Researcher: How does this 72-residue minibinder sit on its target, a YpoC-like domain-containing protein from Paraliobacillus?

Target: MLIDKGKEWIENWKANHQAIADLFQQRRYPEAKEPVQYYTKQLVLVLGWLNDTELIVDNTLSEKITQLTYAPFNSQERIPFILQQPEQYYCYIQLNELYKETEKIYAKVAILKQKTRSQQ

Starting design: MLSKEERIEQLQKIMAKVLVIDGESIKSEKAKEMYSKLFRAMKKFNKNGGSQEDLEVVKQPQKEFLEALAEQ

Structure prediction before any mutation:
Amino acid sequence: MLIDKGKEWIENWKANHQAIADLFQQRRYPEAKEPVQYYTKQLVLVLGWLNDTELIVDNTLSEKITQLTYAPFNSQERIPFILQQPEQYYCYIQLNELYKETEKIYAKVAILKQKTRSQQ
Amino acid sequence: MLSKEERIEQLQKIMAKVLVIDGESIKSEKAKEMYSKLFRAMKKFNKNGGSQEDLEVVKQPQKEFLEALAEQ
């Protein structure tokens, strides 16, 4: 199911994000750009699946994130901000917090969906 | 006078204090408003190439955001 795939992709971030932090610590900023972009685009897909939709990075992204029922606070500004300067360390910090917040939302939504089904 | 690299590093220190805050803990309308002002100031710093003037503008919204957060 798509929501299970989202949980898998969050776990993949958790397992791999330190390698990006290491690039910043070594001042290898251009090398960090591509992985930050990659995981940000993955986060956008994960948010779509959390809300039973497919979300992609395009020029309407901010408006579409604003319409989501389940999303991190101010993610309509936070996510495009990362995509505009993905080689900056504070964008990696922001991305990591977005993944943590998204994981918490996934846990809450999974409980709500399970409760609705269990009442039958 | 700070170099461009030093100004970016100072912004990173400012943002690291703010960006680790859990978005769910930002509850009051005042805190939400100050966060938005701070975020716009950070965007302006990046858009203008990291000027000293834009770096100084970030400091007041950061202070106001942290104060609003503490008042919750």
């Amino acid at each position: 199911m798509l929501i299970d795939k989202g949980k898998e992709w969050i776990e993949n971030w958790k397992a791999n994000h330190q390698a990006i932090a290491d690039l910043f610590q070594q001042r290898r900023y251009p090398e960090a750009k591509e992985p930050v972009q990659y995981y940000t685009k993955q986060l956008v897909l994960v948010l779509g699946w959390l809300n039973d939709t497919e979300l992609i990075v395009d020029n309407t992204l901010s408006e579409k994130i604003t319409q989501l029922t389940y999303a991190p606070f101010n993610s309509q500004e936070r996510i495009p901000f990362i995509l505009q300067q993905p080689e900056q360390y504070y964008c990696y910090i922001q991305l990591n917090e977005l993944y943590k917040e998204t994981e918490k939302i996934y846990a809450k939504v999974a409980i709500l969906k399970q409760k609705t089904r269990s009442q039958q | 006078m700070l170099s461009k690299e030093e100004r970016i590093e100072q912004l990173q220190k400012i943002m690291a204090k703010v960006l680790v805050i859990d978005g769910e803990s930002i509850k009051s309308e005042k805190a939400k408003e100050m966060y938005s002002k701070l975020f716009r100031a950070m965007k302006k710093f990046n858009k203008n190439g990291g000027s000293q003037e834009d770096l100084e503008v970030v400091k007041q919204p950061q202070k106001e955001f942290l104060e609003a957060l503490a008042e919750q």

Modeller: The binder's first helix rests L11, Q12 and L19 against target Y90. Its second helix runs from target F73 past F81 to Q85, and the connecting loop meets target E101 and K104. All structures and outcomes here are computed and would need checking by experiment. Each trial is compared with the reference, meaning the best design so far.

Researcher: In the binder's second helix, K43 leans on target F81. What does K43R do?

Modeller: It is predicted to boost binding and becomes the reference. Arginine keeps F81, reaches target P80 and Q84, and forms a salt bridge with E77. Pairing with that acid while covering more surface probably explains the gain.

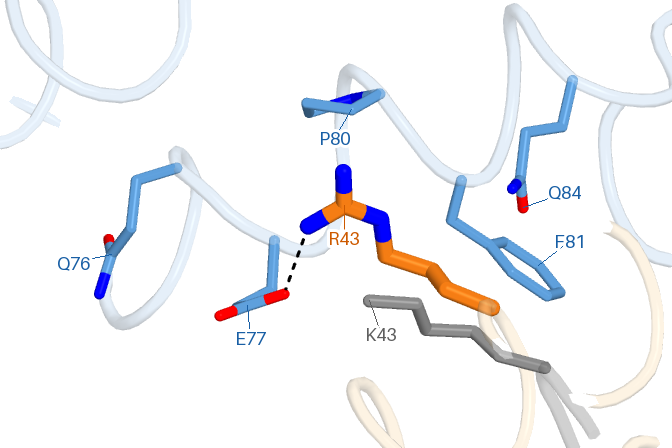
K43R beside target E77, P80, F81 and Q84, with the old side chain gray, the new one orange and target residues blue. In every panel, a dashed line is a polar contact in that particular model; the text counts only contacts that most of the models share.

Researcher: Binder K32, in the same helix, lies against target F73. What about K32R?

Modeller: The predicted effect is positive, so R32 is kept. Its partner is still F73. The flat guanidinium group may suit an aromatic ring better than lysine's amine does.

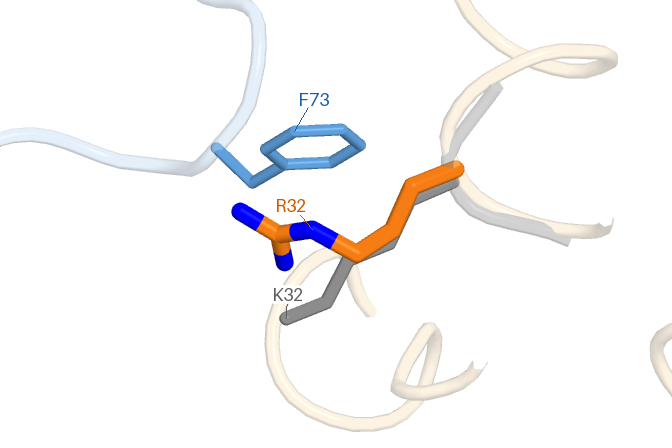
K32R next to target F73.

Researcher: The backbone of G23, in the binder's loop, hydrogen-bonds to target E101. How does G23H fare?

Modeller: It is expected to hurt, and glycine stays. Histidine touches target E97 and hydrogen-bonds to R78, but the E101 bond disappears, as does binder D22's salt bridge with target K104. A side chain here may reshape the loop.

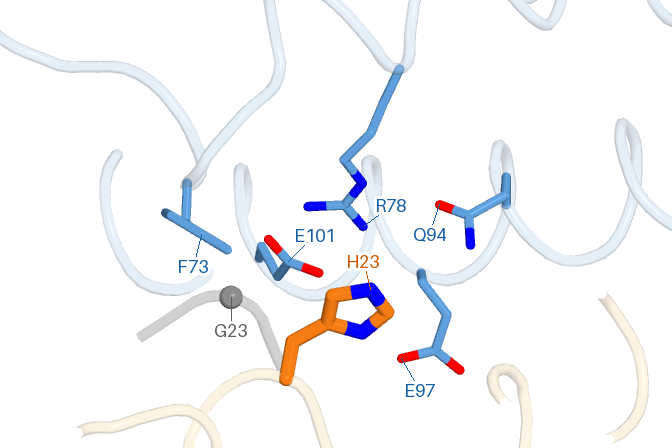
G23H with target R78, E97 and E101.

Researcher: In the first helix, L19 now contacts target Y90 and I93. And L19V?

Modeller: That is a predicted loss. Valine retains both partners and adds target Q94, so the contacts offer no clear explanation. Its lower preference for helices could contribute.

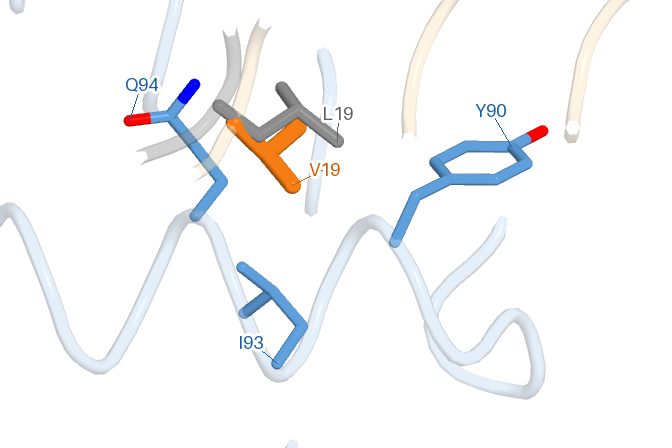
L19V with target Y90, I93 and Q94.

Researcher: Binder Q12, also in that helix, rests on target Y89 and Y90. What happens with Q12L?

Modeller: The variant is predicted to bind more tightly and becomes the reference. Leucine meets the same tyrosines, whose rings probably prefer a nonpolar neighbor. Binder N46 also gains a hydrogen bond to the backbone of target F81.

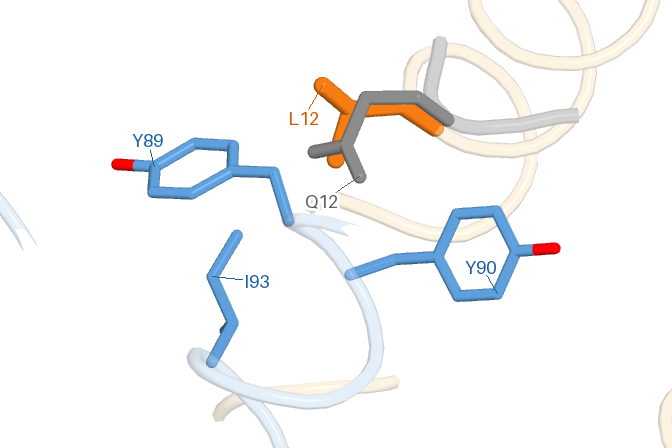
Q12L beside target Y89 and Y90.

Researcher: With that leucine against target Y89 and Y90, what does L12R do?

Modeller: It is predicted to diminish binding greatly, so leucine remains. Arginine keeps Y90 and hydrogen-bonds to target Q88 but leaves Y89, while binder I8 and L11 lose Y90. A charge seems to unsettle this hydrophobic cluster.

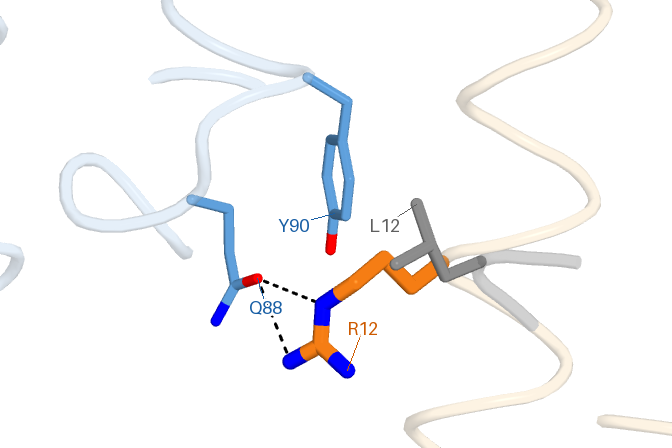
L12R with target Q88 and Y90, the old binder superimposed on the new pose.

Researcher: N46, in the second helix, nestles among target F81, Q84, Q85 and Y90, with hydrogen bonds to all but Q84. What about N46K?

Modeller: The predicted effect is strongly negative. The binder cannot be placed reliably, leaving its new contacts unknown. Lysine is longer and its side chain cannot accept hydrogen bonds, so it probably fits this network poorly.

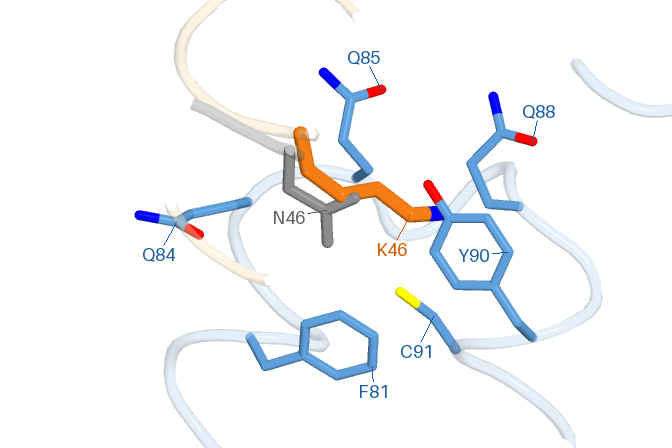
N46K superimposed on the earlier design's pose, with target F81, Q84, Q85 and Y90.

Researcher: I8, in the first helix, touches target Q88 and Y90. How does I8V compare?

Modeller: It is predicted to bind more weakly. Valine only grazes those residues, suggesting that isoleucine's extra carbon supplies useful reach.

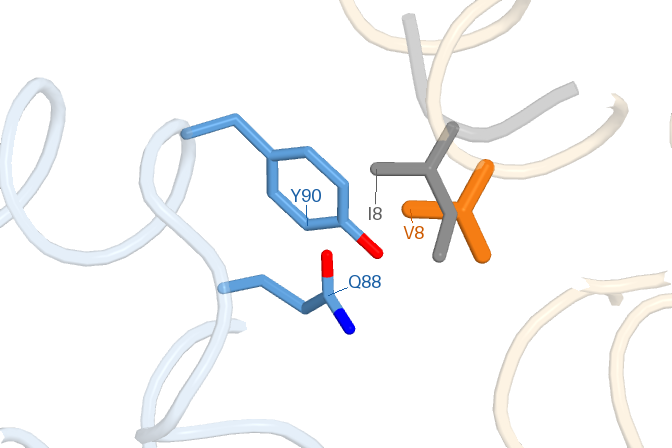
I8V beside target Q88 and Y90.

Researcher: F39, midway along the second helix, sits against target R78, F81 and Q94. What follows from F39R?

Modeller: A large predicted loss, with no dependable arrangement of the complex. The replacement removes a ring from beside F81 and puts a positive charge near R78, and either could be costly.

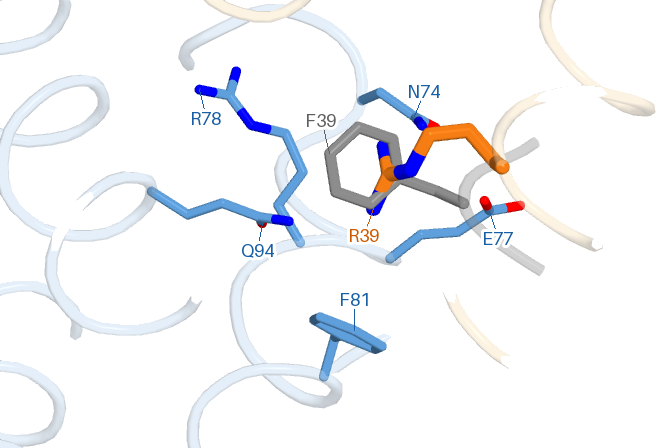
F39R with target R78, F81 and Q94.

Researcher: A turn earlier, binder S36 hydrogen-bonds to target N74. And S36R?

Modeller: It is expected to help and joins the reference. Arginine gives up the hydrogen bond but lies along both N74 and target F73. The broader contact probably outweighs the lost bond.

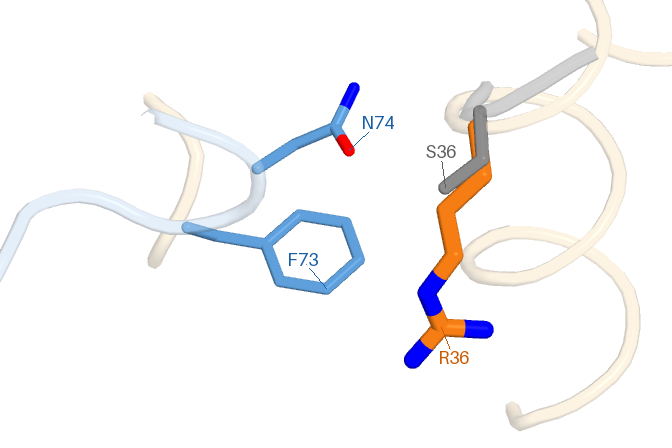
S36R beside target F73 and N74.

Researcher: Binder R43 covers target P80 and F81 and pairs with E77. What does R43V do?

Modeller: It is predicted to diminish binding sharply. Valine reaches only F81. Binder R40 picks up a salt bridge with E77, but that apparently cannot make up for losing the long side chain at 43.

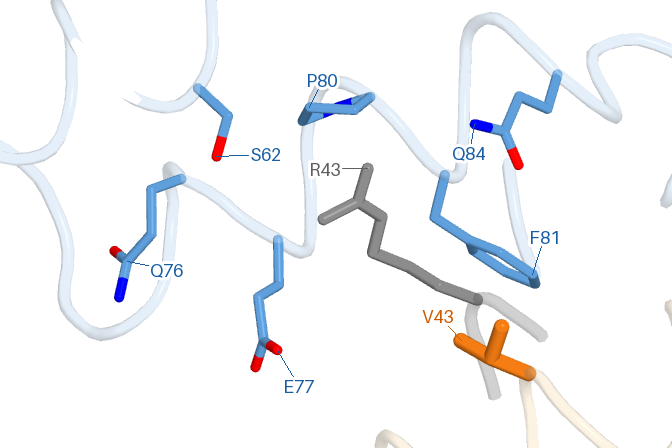
R43V with target E77, P80 and F81.

Researcher: Y35, in the second helix, contacts target F73 and N74 and hydrogen-bonds to R78. How about Y35M?

Modeller: The variant is predicted to bind much more weakly. Methionine holds only F73. Tyrosine's ring and hydroxyl seem better matched to this partly aromatic, partly polar patch.

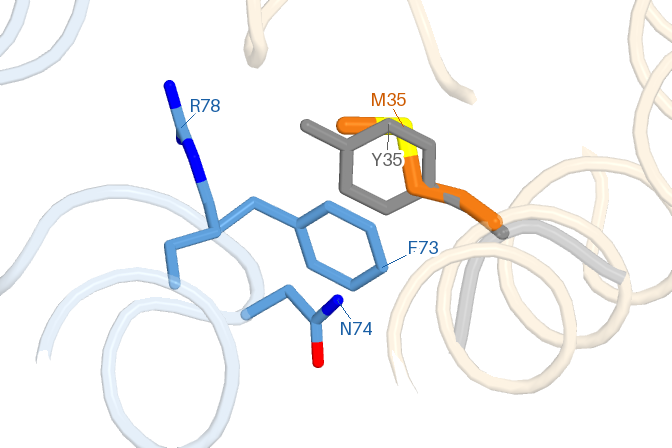
Y35M with target F73, N74 and R78.

Researcher: Back at binder F39, against target R78, F81 and Q94, what does F39L give?

Modeller: A strongly negative predicted effect, and no trustworthy placement. Since nonpolar leucine suffers as well as arginine, the ring's size and flat shape probably matter beyond hydrophobicity alone.

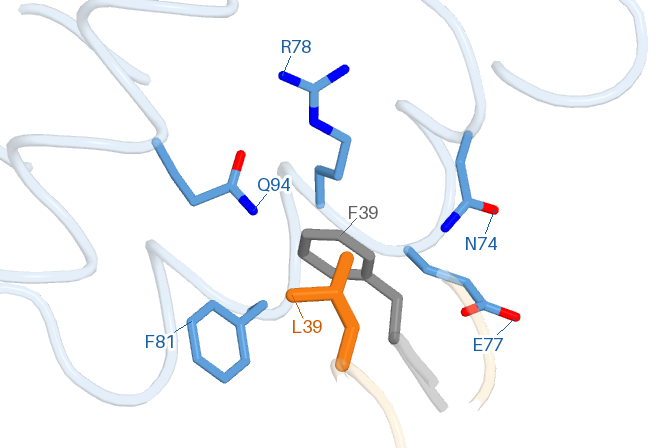
F39L with target R78, F81 and Q94.

Researcher: D22, in the binder's loop, forms a salt bridge with target K104 but lies near the like charges of E97 and E101. What about D22P?

Modeller: It is expected to hurt considerably. Proline just brushes E101 and cannot pair with K104, while binder E24 switches from target K108 to K104. The lost charge or the constrained backbone may outweigh any relief from repulsion.

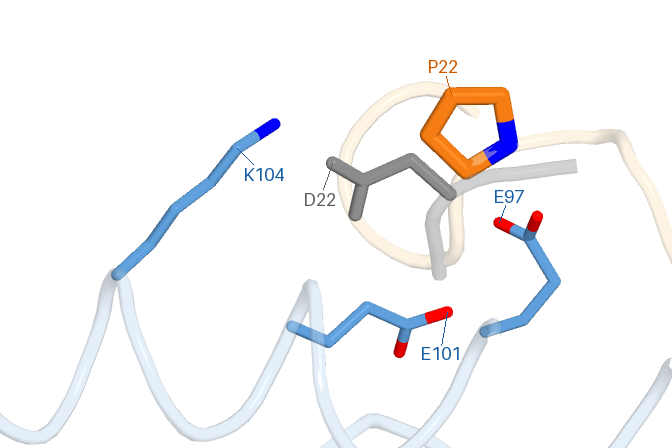
D22P with target E97, E101 and K104.

Researcher: M15, in the first helix, has no consistent contact with the target. How does M15G fare?

Modeller: The predicted loss is large. Glycine has no stable partner either, but binder Y35 loses its hydrogen bond to target R78. The effect is probably indirect, since glycine can destabilize a helix and leave a packing gap.

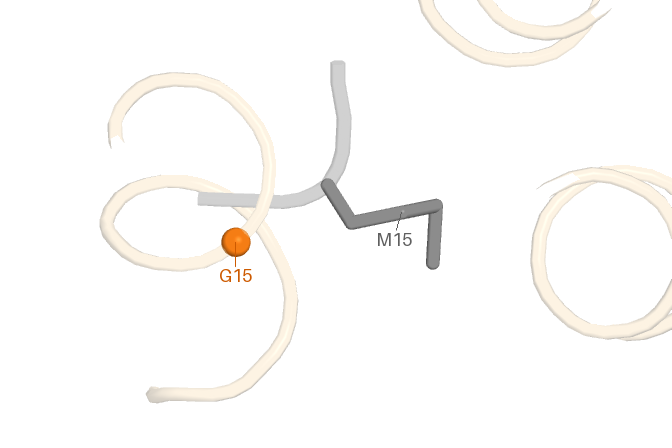
M15G, with no target residue near enough to draw.

Researcher: K47, in the second helix, only skims target Q84. And K47D?

Modeller: It is predicted to diminish binding substantially. Aspartate skims Q84 too, so the local contacts do not explain it. Changes elsewhere, including binder I8 leaving target Q88, may reflect a shift in how the binder sits.

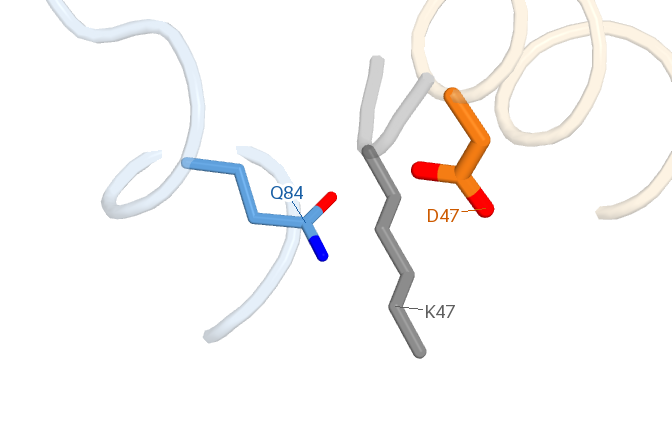
K47D near target Q84.

Researcher: Binder N46 still lies among target F81, Q84, Q85 and Y90. What does N46K do now that the reference carries R36?

Modeller: Again the predicted effect is strongly negative. Here lysine hydrogen-bonds to Q84 and Q85 but abandons F81 and Y90. Binder I8, L11 and L12 also lose contacts, suggesting that accommodating lysine displaces the first helix.

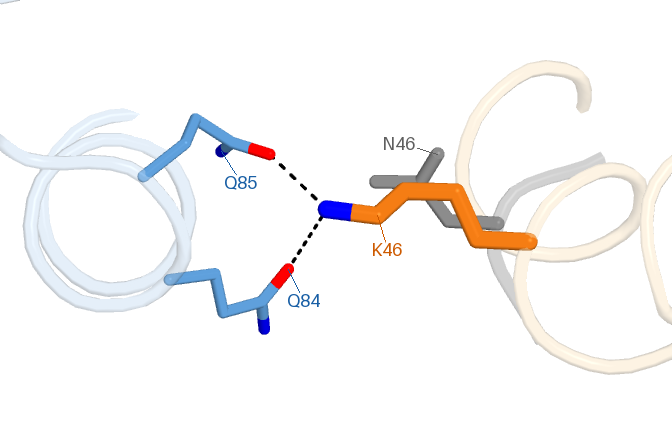
N46K with target Q84 and Q85, the old binder superimposed on the new pose.

Researcher: Binder D22 still touches target E101 and pairs with K104. What happens with D22Y?

Modeller: It is predicted to bind far more weakly, and its position on the target is uncertain. Tyrosine and proline both remove the negative charge, which suggests that the K104 pairing matters, though bulk could also contribute here.

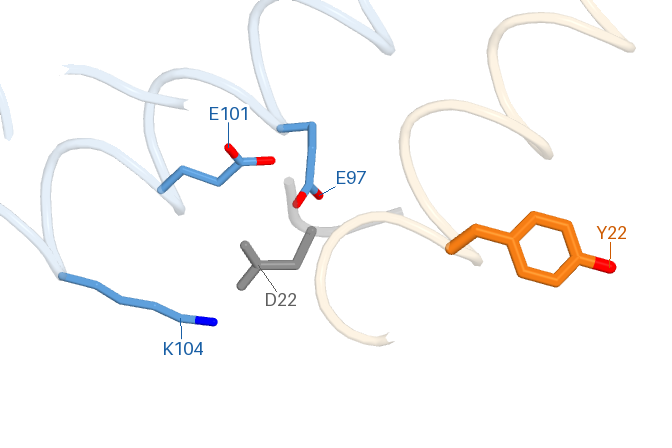
D22Y superimposed on the earlier design's pose, with target E97, E101 and K104.

Researcher: Which design comes out best overall?

Modeller: The one carrying Q12L, K32R, S36R and K43R. It is predicted to bind much more tightly than the starting design, and its interface is modelled with confidence.

Final design: MLSKEERIEQLLKIMAKVLVIDGESIKSEKAREMYRKLFRAMRKFNKNGGSQEDLEVVKQPQKEFLEALAEQ

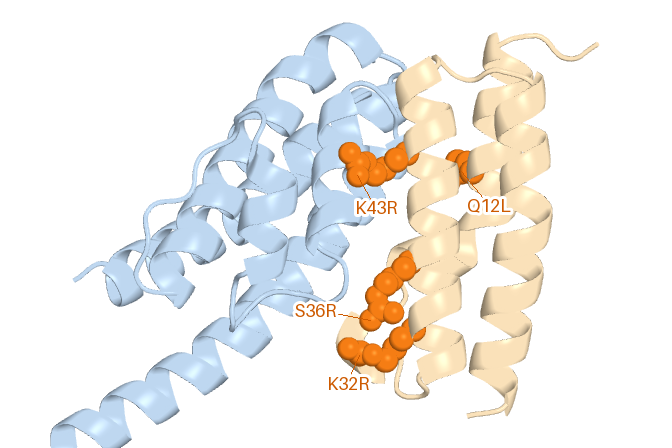
The whole final complex, with the target pale blue, the binder pale orange and side chains that differ from the start as orange spheres.

Researcher: So what does this target want from a binder?

Modeller: Around target Y90, the predictions favor nonpolar side chains with enough reach: isoleucine at binder position 8 and leucine at 12 and 19. Along the second helix, they favor aromatic Y35 and F39 near target R78, and the compact amide of N46 between target F81 and Y90. Arginine is preferred at binder positions 32 and 36, beside target F73, and at 43, where it spans target E77 to F81. The loop does best with G23 and with acidic D22 facing target K104.

The predictions argue against shortening the side chains at binder positions 8, 19 and 43, removing the rings at 35 and 39, or putting positive charge at 12, 39 or 46. They also favor keeping binder M15 and K47, where glycine and aspartate respectively bring large predicted losses despite little direct contact with the target.